# Reading a nanobody's interface with a HicB family protein

A loop phenylalanine lies at the heart of this site on a HicB family protein from Lichenibacterium minor. All three binding loops of the starting nanobody (CDR1, CDR2 and CDR3) meet it, as does the framework.

Target sequence: MKPYIGIVHHDAGSAYGVTFPDASGCFSASDTIDDVFVTAEEALGLWLETAAAEMSAIPQPRDLSVLRCDAHWVESFADAAFVIAVPSPARAFHVAA

Starting nanobody: QVQLQESGGGLVQAGGSLRLSCTASGRTDSILFMGWFRQAPGKEREFVATVLWSHSPADYADSVKGRFTISRDNAKNTVYLQMNSLKPEDTAVYYCAASTRAATGSEADYDYWGQGTQVTVSS

Predicted starting complex, target first:
């Protein structure tokens, strides 16, 4: 599965916040840049578990080049501190033992 | 414990506007996200909008993007949902929700909920 693009925002004195254009309702917050990827991956895993359980068609991740041209996301990309590619965690669909 | 109280619901004509408010009380210093969900009759509750408590970003469901704006006043522990260009399909009970978790993927990750406020959009 292709990675989901996360848009990372950070204002001075605030947390690093991540939104996912193709995973509506998936969010993460990190106090430090070191934790951004791990927290984003955890949030995406939670979102994918819910999407799989509800039997809805899961929105497929689009390439960054496509997303940058999407009118709904242009302002968010312009305002981003940086952008990340978050792989679907393999363990999102497995019970850890 | 966090308690959430919504206000601002009501009846409005299609094309009109409403502003919802949600005030948090109690142990509000641990809130990381606040947002809005809605439930129309006979449907499951759905995501509407969420904002990071610190400042930005906000995210919206595709069905409301461009029409609804979420904002916050952290001094008052309050989030607002400005709803413009309202349509009959926006008719629902709107719930305020708060999360103290660093990662949220669905409504199941929101720990605190208000009792809801009715919004009815007539044609």
């Amino acid at each position: 599965m292709k990675p989901y693009i996360g848009i990372v925002h950070h204002d001075a004195g605030s947390a690093y916040g991540v939104t996912f254009p193709d995973a509506s309702g998936c969010f993460s917050a990190s106090d430090t840049i070191d934790d951004v990827f791990v927290t984003a991956e955890e949030a995406l895993g939670l979102w994918l578990e819910t999407a799989a359980a509800e039997m809805s068609a899961i929105p497929q991740p689009r390439d960054l080049s496509v997303l940058r041209c999407d009118a709904h996301w242009v302002e968010s990309f312009a305002d981003a501190a940086f952008v990340i590619a978050v792989p679907s965690p393999a363990r999102a669909f497995h019970v850890a033992a | 414990q966090v308690q959430l109280q919504e206000s601002g619901g009501g009846l409005v004509q299609a094309g009109g506007s409403l502003r919802l408010s949600c005030t948090a009380s109690g142990r509000t210093d641990s809130i990381l996200f606040m947002g809005w969900f809605r439930q129309a009759p006979g449907k499951e509750r759905e995501f509407v909008a969420t904002v990071l408590w610190s400042h930005s970003p906000a995210d919206y469901a595709d069905s409301v993007k461009g029409r609804f704006t979420i904002s916050r006043d952290n001094a008052k522990n309050t989030v607002y949902l400005q709803m413009n260009s309202l349509k009959p399909e926006d008719t629902a009970v709107y719930y305020c929700a708060a999360s103290t978790r660093a990662a949220t993927g669905s409504e199941a990750d929101y720990d605190y909920w208000g009792q809801g406020t009715q919004v009815t959009v007539s044609s």

The structures here are computed, and every effect on binding is a judgment drawn from a model of the interface, not a measurement. Each candidate is made from, and compared with, the best design so far, called the template. Target residues are marked as such; all others belong to the nanobody.

## 1. S to H at position 106

In CDR3, S106 rests against target T50 and hydrogen bonds to it. Can a ring take its place?

Prediction: The substitution strongly destabilizes the modelled complex. No reliable binding pose emerges, perhaps because histidine is too large for this close contact.

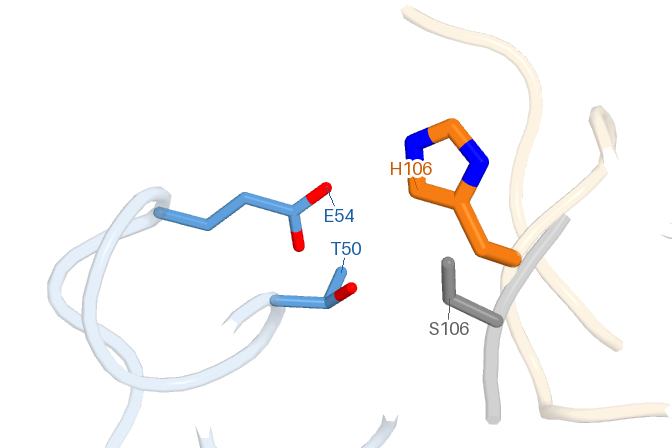
S to H at position 106 near target T50 and E54, with the old side chain gray, the new one orange and target residues blue. Dashes in these pictures mark polar contacts in a single prediction; some don't hold up in repeat predictions, and the text doesn't count them.

## 2. L to W at position 52

L52 in CDR2 lies against target G17. What does tryptophan do here?

Prediction: It is expected to hurt badly. The nanobody's placement becomes uncertain, and the double ring probably lacks room against the target strand.

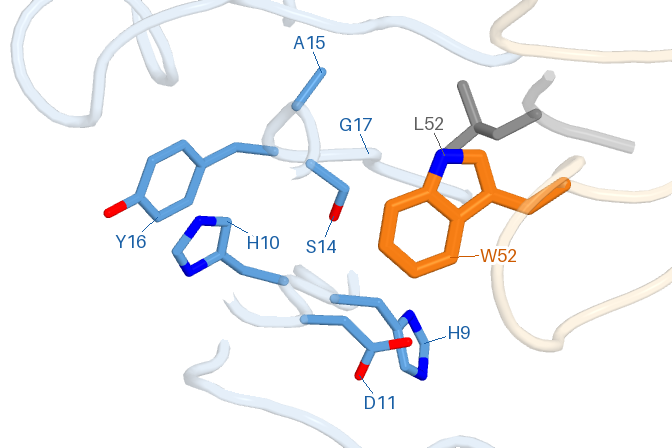
L to W at position 52, with target H9, A15, Y16 and G17.

## 3. A to V at position 102

A102 in CDR3 forms a backbone-to-backbone hydrogen bond with target A29. Does its side chain matter?

Prediction: Valine is predicted to destabilize the complex severely, leaving no dependable pose. Branching right beside the backbone may disturb the pairing.

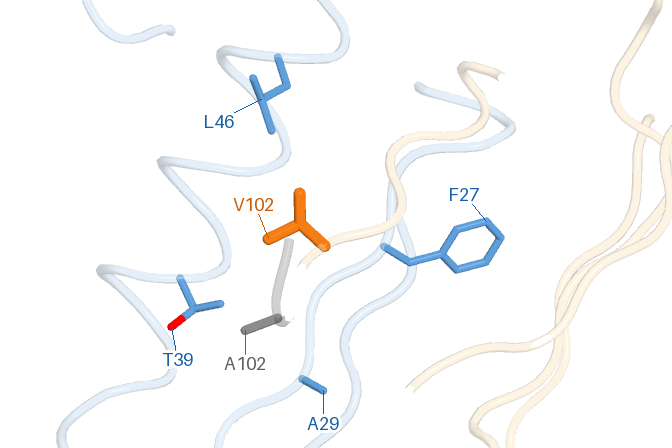
A to V at position 102, laid onto the template's pose near target F27, A29 and T39.

## 4. P to A at position 57

P57 in CDR2 leans on target H9. How does the loop fare with alanine?

Prediction: The change is expected to help greatly, and this candidate becomes the template. A57 still meets target H9, so the contacts do not explain the gain. Removing proline's ring may let the backbone settle more comfortably.

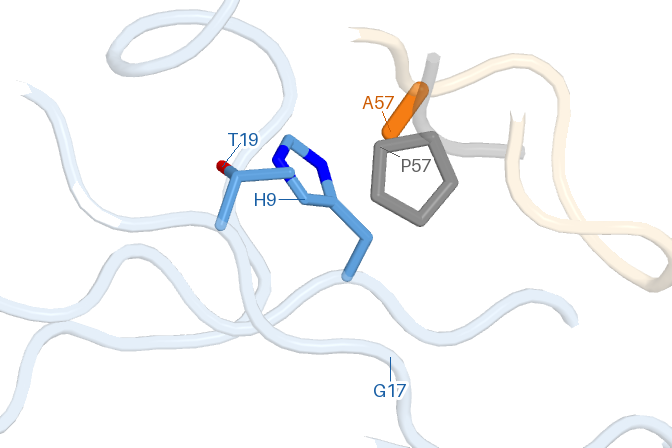
P to A at position 57, with target H9, G17 and T19.

## 5. D to I at position 59

D59 in CDR2 sits against target F27 and W73. Would these aromatic neighbors prefer a hydrophobic partner?

Prediction: Isoleucine strongly destabilizes the computed complex. With no trustworthy pose, the cause is unclear, though aspartate's polarity or shape may matter.

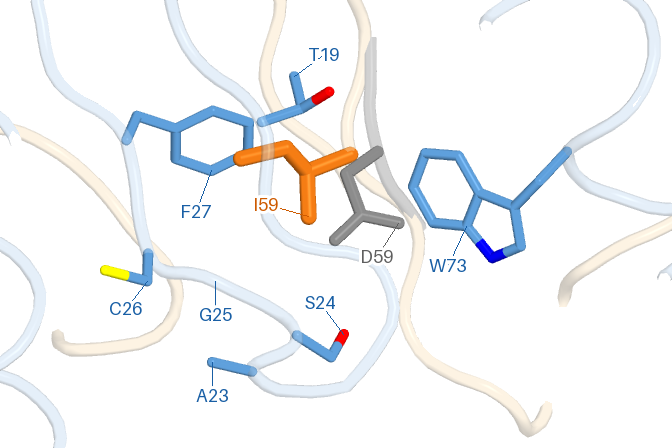
D to I at position 59, laid onto the template's pose near target G25, F27 and W73.

## 6. H to G at position 55 and D to A at position 109

H55 in CDR2 contacts target H9 and hydrogen bonds to target D11, while D109 in CDR3 grazes target L46. What follows from trimming both?

Prediction: Together they are expected to hurt considerably. G55 only brushes target D11 and S14, and A109 makes no lasting contact. S54 gains a backbone hydrogen bond to target S14, but F47 leaves target F27. This candidate alone cannot separate the two effects.

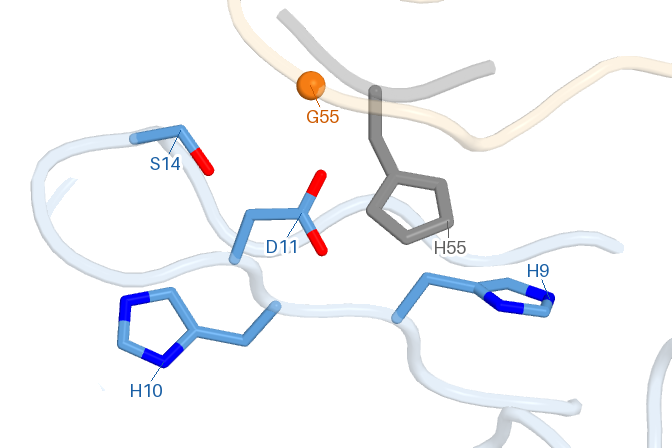
H to G at position 55, with target H9, D11 and S14.

## 7. H to Y at position 55

The template retains H55 beside target H9 and D11. Does a different ring suit them?

Prediction: Tyrosine is predicted to destabilize the complex sharply. The model finds no convincing arrangement, possibly because the longer side chain crowds the target loop.

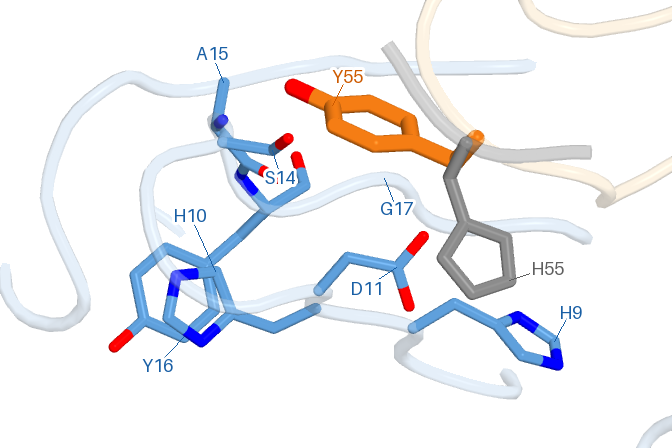
H to Y at position 55, with target H9, H10, D11 and S14.

## 8. F to Y at position 33 and Y to S at position 110

F33 in CDR1 covers target F27, S28 and A29, and Y110 in CDR3 skims target F27. What happens when both aromatics change?

Prediction: The pair is expected to hurt severely, and the pose becomes unreliable. An awkwardly placed hydroxyl at 33 or lost support for CDR3 could be responsible.

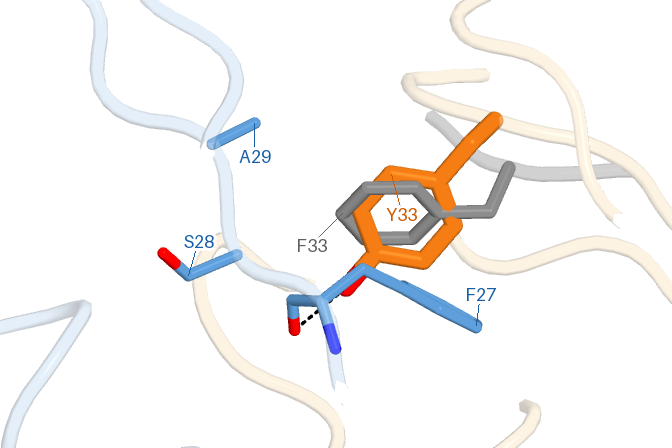
F to Y at position 33, with target F27, S28 and A29.

## 9. G to H at position 105

G105 in CDR3 lightly touches target G25, C26, A43, L46 and W47. Is there space to fill?

Prediction: Histidine greatly destabilizes the modelled complex, which has no well-defined pose. Those light contacts may mark a gap too narrow for a ring.

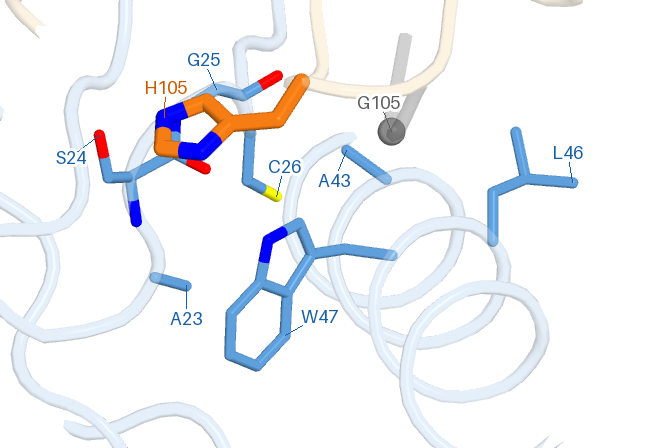
G to H at position 105, laid onto the template's pose near target C26, L46 and W47.

## 10. A to L at position 57

A57 contacts target H9. What does a longer hydrophobic side chain bring?

Prediction: Leucine is expected to hurt a great deal. It reaches target G17 and T19 as well as H9, but L52 loses target G17 and F27. The added contacts seem to come at a neighbor's expense.

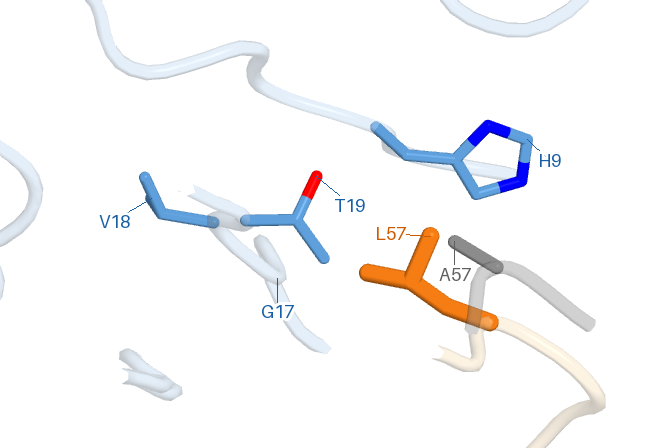
A to L at position 57, with target H9, G17 and T19.

## 11. A to F at position 57

Could a flat ring make more of A57's contact with target H9?

Prediction: Phenylalanine is predicted to destabilize the complex heavily. No credible pose remains, suggesting that space here is limited.

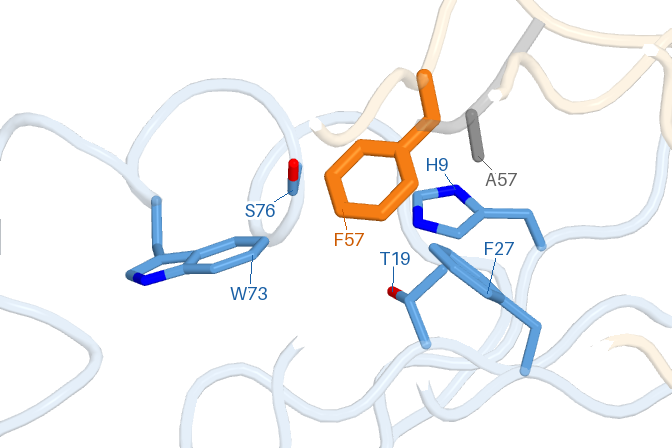
A to F at position 57, with target H9, T19, F27 and W73.

## 12. L to I at position 32 and A to K at position 102

L32 in CDR1 has no consistent target contact, and A102 pairs with the backbone of target A29. How do these substitutions fare together?

Prediction: They are predicted to stabilize the complex, and both enter the template. K102 keeps the backbone bond and adds a salt bridge to target D31, while I32 grazes target A29. H55 gains contacts with target H10, S14 and the D11 backbone. F47, L52 and D59 lose touch with target F27, G17 and W73, respectively.

Lysine, unbranched and able to reach an opposite charge, is a plausible source of the gain, but neither substitution is tested alone.

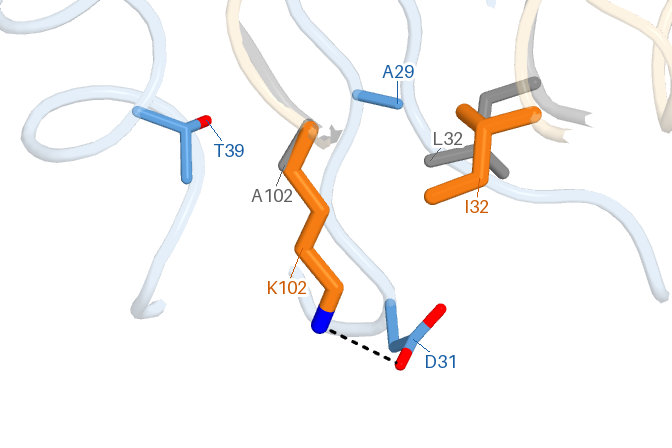
A to K at position 102 and L to I at position 32, with target A29, D31 and T39.

## 13. L to Y at position 52

L52 now rests on target F27. Does a ring that can hydrogen bond suit this spot?

Prediction: Tyrosine is expected to hurt greatly. It contacts target G17 and S28 and bonds to the backbone of target V18 and S28. F47 and D59 regain their lost contacts, but H55 loses target H9, H10 and the D11 backbone. Fitting the ring probably displaces part of CDR2.

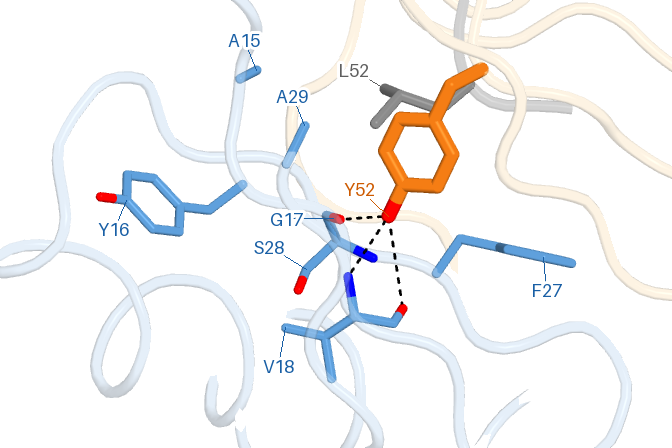
L to Y at position 52, with target G17, V18, F27 and S28.

## 14. H to G at position 55

H55 lies against target H9, H10, D11 and S14, bonding to the D11 backbone. What if this side chain alone is removed?

Prediction: Glycine is expected to help, and it joins the template. G55 has only faint contact with target D11 and S14, but S54 now pairs with the backbone of target A15, and S56 bonds to target D11 through both backbone and side chain. Glycine likely lets its neighbors approach more closely.

This casts suspicion on D to A at position 109 in candidate 6, although the template there is different.

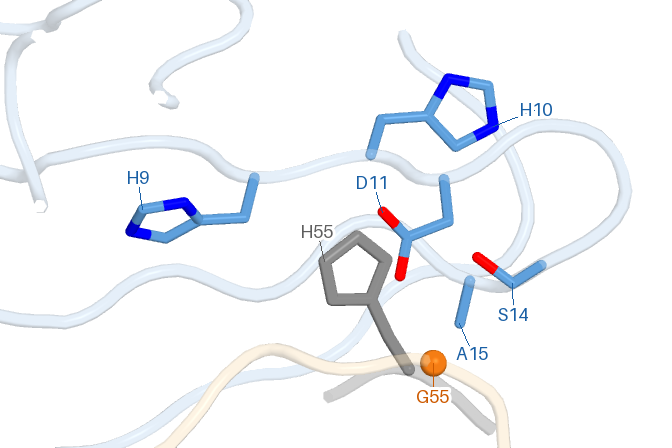
H to G at position 55, with target D11, S14 and A15.

## 15. F to Y at position 33

F33 still spans target F27, S28 and A29. What does an added hydroxyl do by itself?

Prediction: It strongly destabilizes the computed complex. Y33 keeps those contacts and bonds to the backbone of target S28 and A29, while the S56 backbone loses its bond to target D11. The new bonds may not repay the cost of taking a hydroxyl out of water.

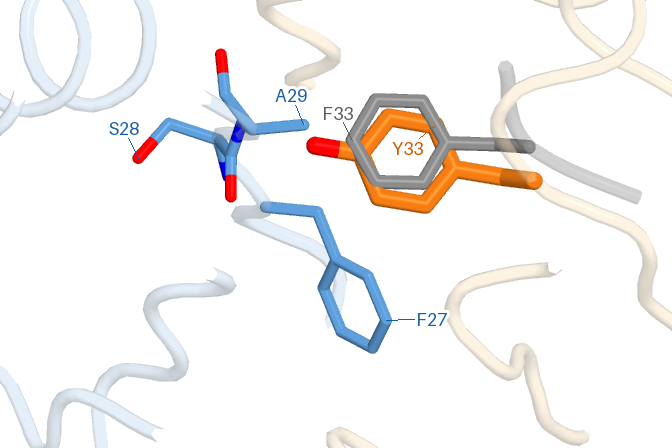
F to Y at position 33, beside target F27, S28 and A29.

## 16. A to W at position 58 and G to Y at position 105

A58 in CDR2 brushes target T19 and F27, and G105 skims the patch around target L46 and W47. Can aromatics build on these light contacts?

Prediction: The combination is expected to hurt badly. W58 reaches target E75 and S76, and Y105 presses on target L46 and W47. However, D59 leaves target F27, A103 leaves target E42, and the S56 backbone releases target D11. Either ring might wedge the surfaces apart.

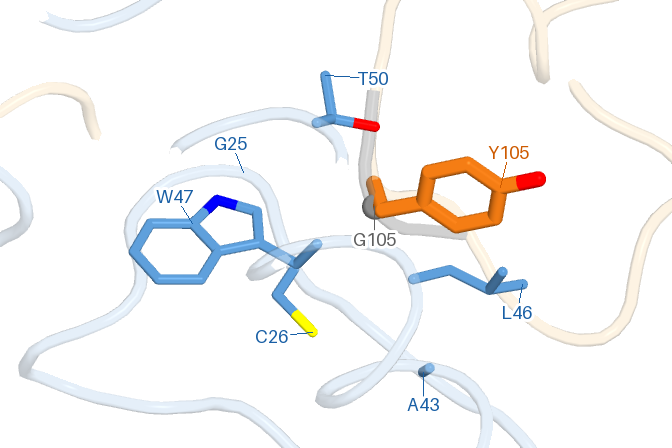
G to Y at position 105, with target A43, L46 and W47.

## 17. F to V at position 33 and A to L at position 57

F33 covers target F27 through A29, while A57 now meets target H9 and F27. Can bulk move from one position to the other?

Prediction: The trade is predicted to destabilize the complex greatly. V33 retains only target F27, and L57 adds target G17, V18 and T19. L52 gains target F27, but S54 loses its pairing with target A15. Reduced coverage at 33 and crowding at 57 may both contribute.

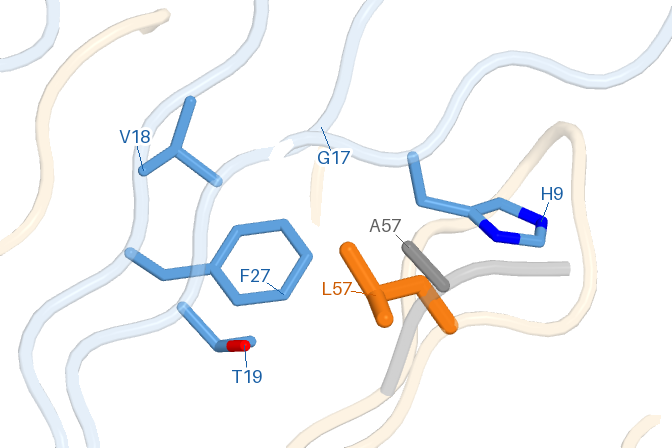
A to L at position 57, with target H9, G17, V18, T19 and F27.

## 18. D to L at position 59

D59 now hydrogen bonds to the backbone of target G25 and contacts target F27. Will leucine, similarly shaped but nonpolar, serve?

Prediction: It is expected to hurt severely. L59 touches target T19, G25 and F27 but cannot form that bond. K65 gains a bond to the backbone of target H72, while F47 and Y60 lose target S24. As with isoleucine, the missing polar group is a likely cause.

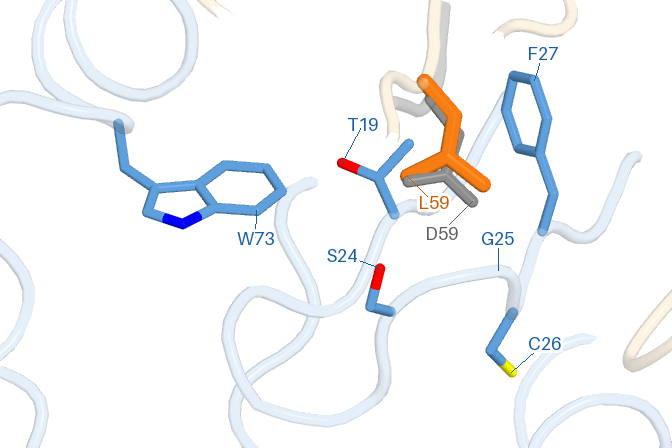
D to L at position 59, with target T19, S24, G25 and F27.

## 19. S to P at position 56

S56 in CDR2 bonds to target D11 through its backbone and hydroxyl. How does proline, which donates no hydrogen bonds, compare?

Prediction: Modelled stability is essentially unchanged, and the template keeps serine. P56 nestles against target H9, H10 and D11, while A57 trades target H9 for G17. Close packing may offset the lost bonds.

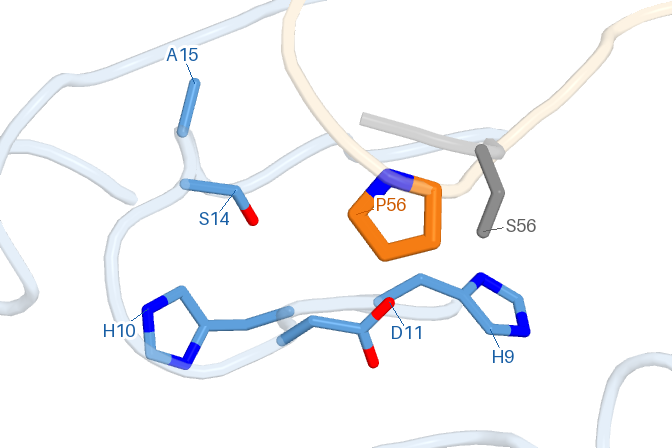
S to P at position 56, with target H9, H10 and D11.

## The resulting design

Candidate 14 is the best overall, with a complex predicted to be far more stable than the starting one. It carries L to I at position 32, H to G at position 55, P to A at position 57 and A to K at position 102.

Final nanobody: QVQLQESGGGLVQAGGSLRLSCTASGRTDSIIFMGWFRQAPGKEREFVATVLWSGSAADYADSVKGRFTISRDNAKNTVYLQMNSLKPEDTAVYYCAASTRKATGSEADYDYWGQGTQVTVSS

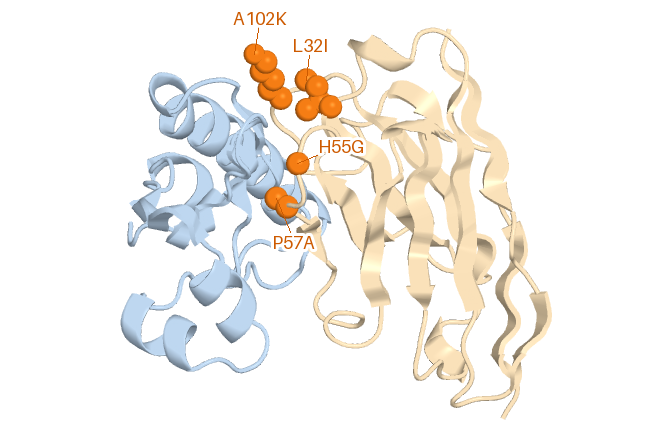
The final complex, with the target pale blue, the nanobody pale orange and side chains that differ from the start as orange spheres.

## What this target wants from a binder

The predictions favor a close fit around target F27, supplied by the nanobody's F33, T50, A57 and D59. Position 33 does best with phenylalanine, and position 59 with aspartate, which can bond to the backbone of target G25. Framework residues F47, Y60 and K65 extend the interface to target S24, G25, H72 and W73.

In CDR3, they favor backbone pairing from positions 102 and 104 to target A29 and F27. Lysine at 102, tested only alongside I32, also reaches target D31. Small residues line the target helix: A103, G105 and S106, which bonds to target T50.

In CDR2, they favor alanine at 57 and glycine at 55, with S54 and S56 bonding to target A15 and D11. Proline is tolerated at 56.

The models argue against aromatic rings at 52, 105 and 106, tyrosine at 33 or 55, bulk at 57, hydrophobic replacements at 59 and valine at 102. Extra contacts at one position are a poor guide here, because they often come with losses elsewhere in the interface.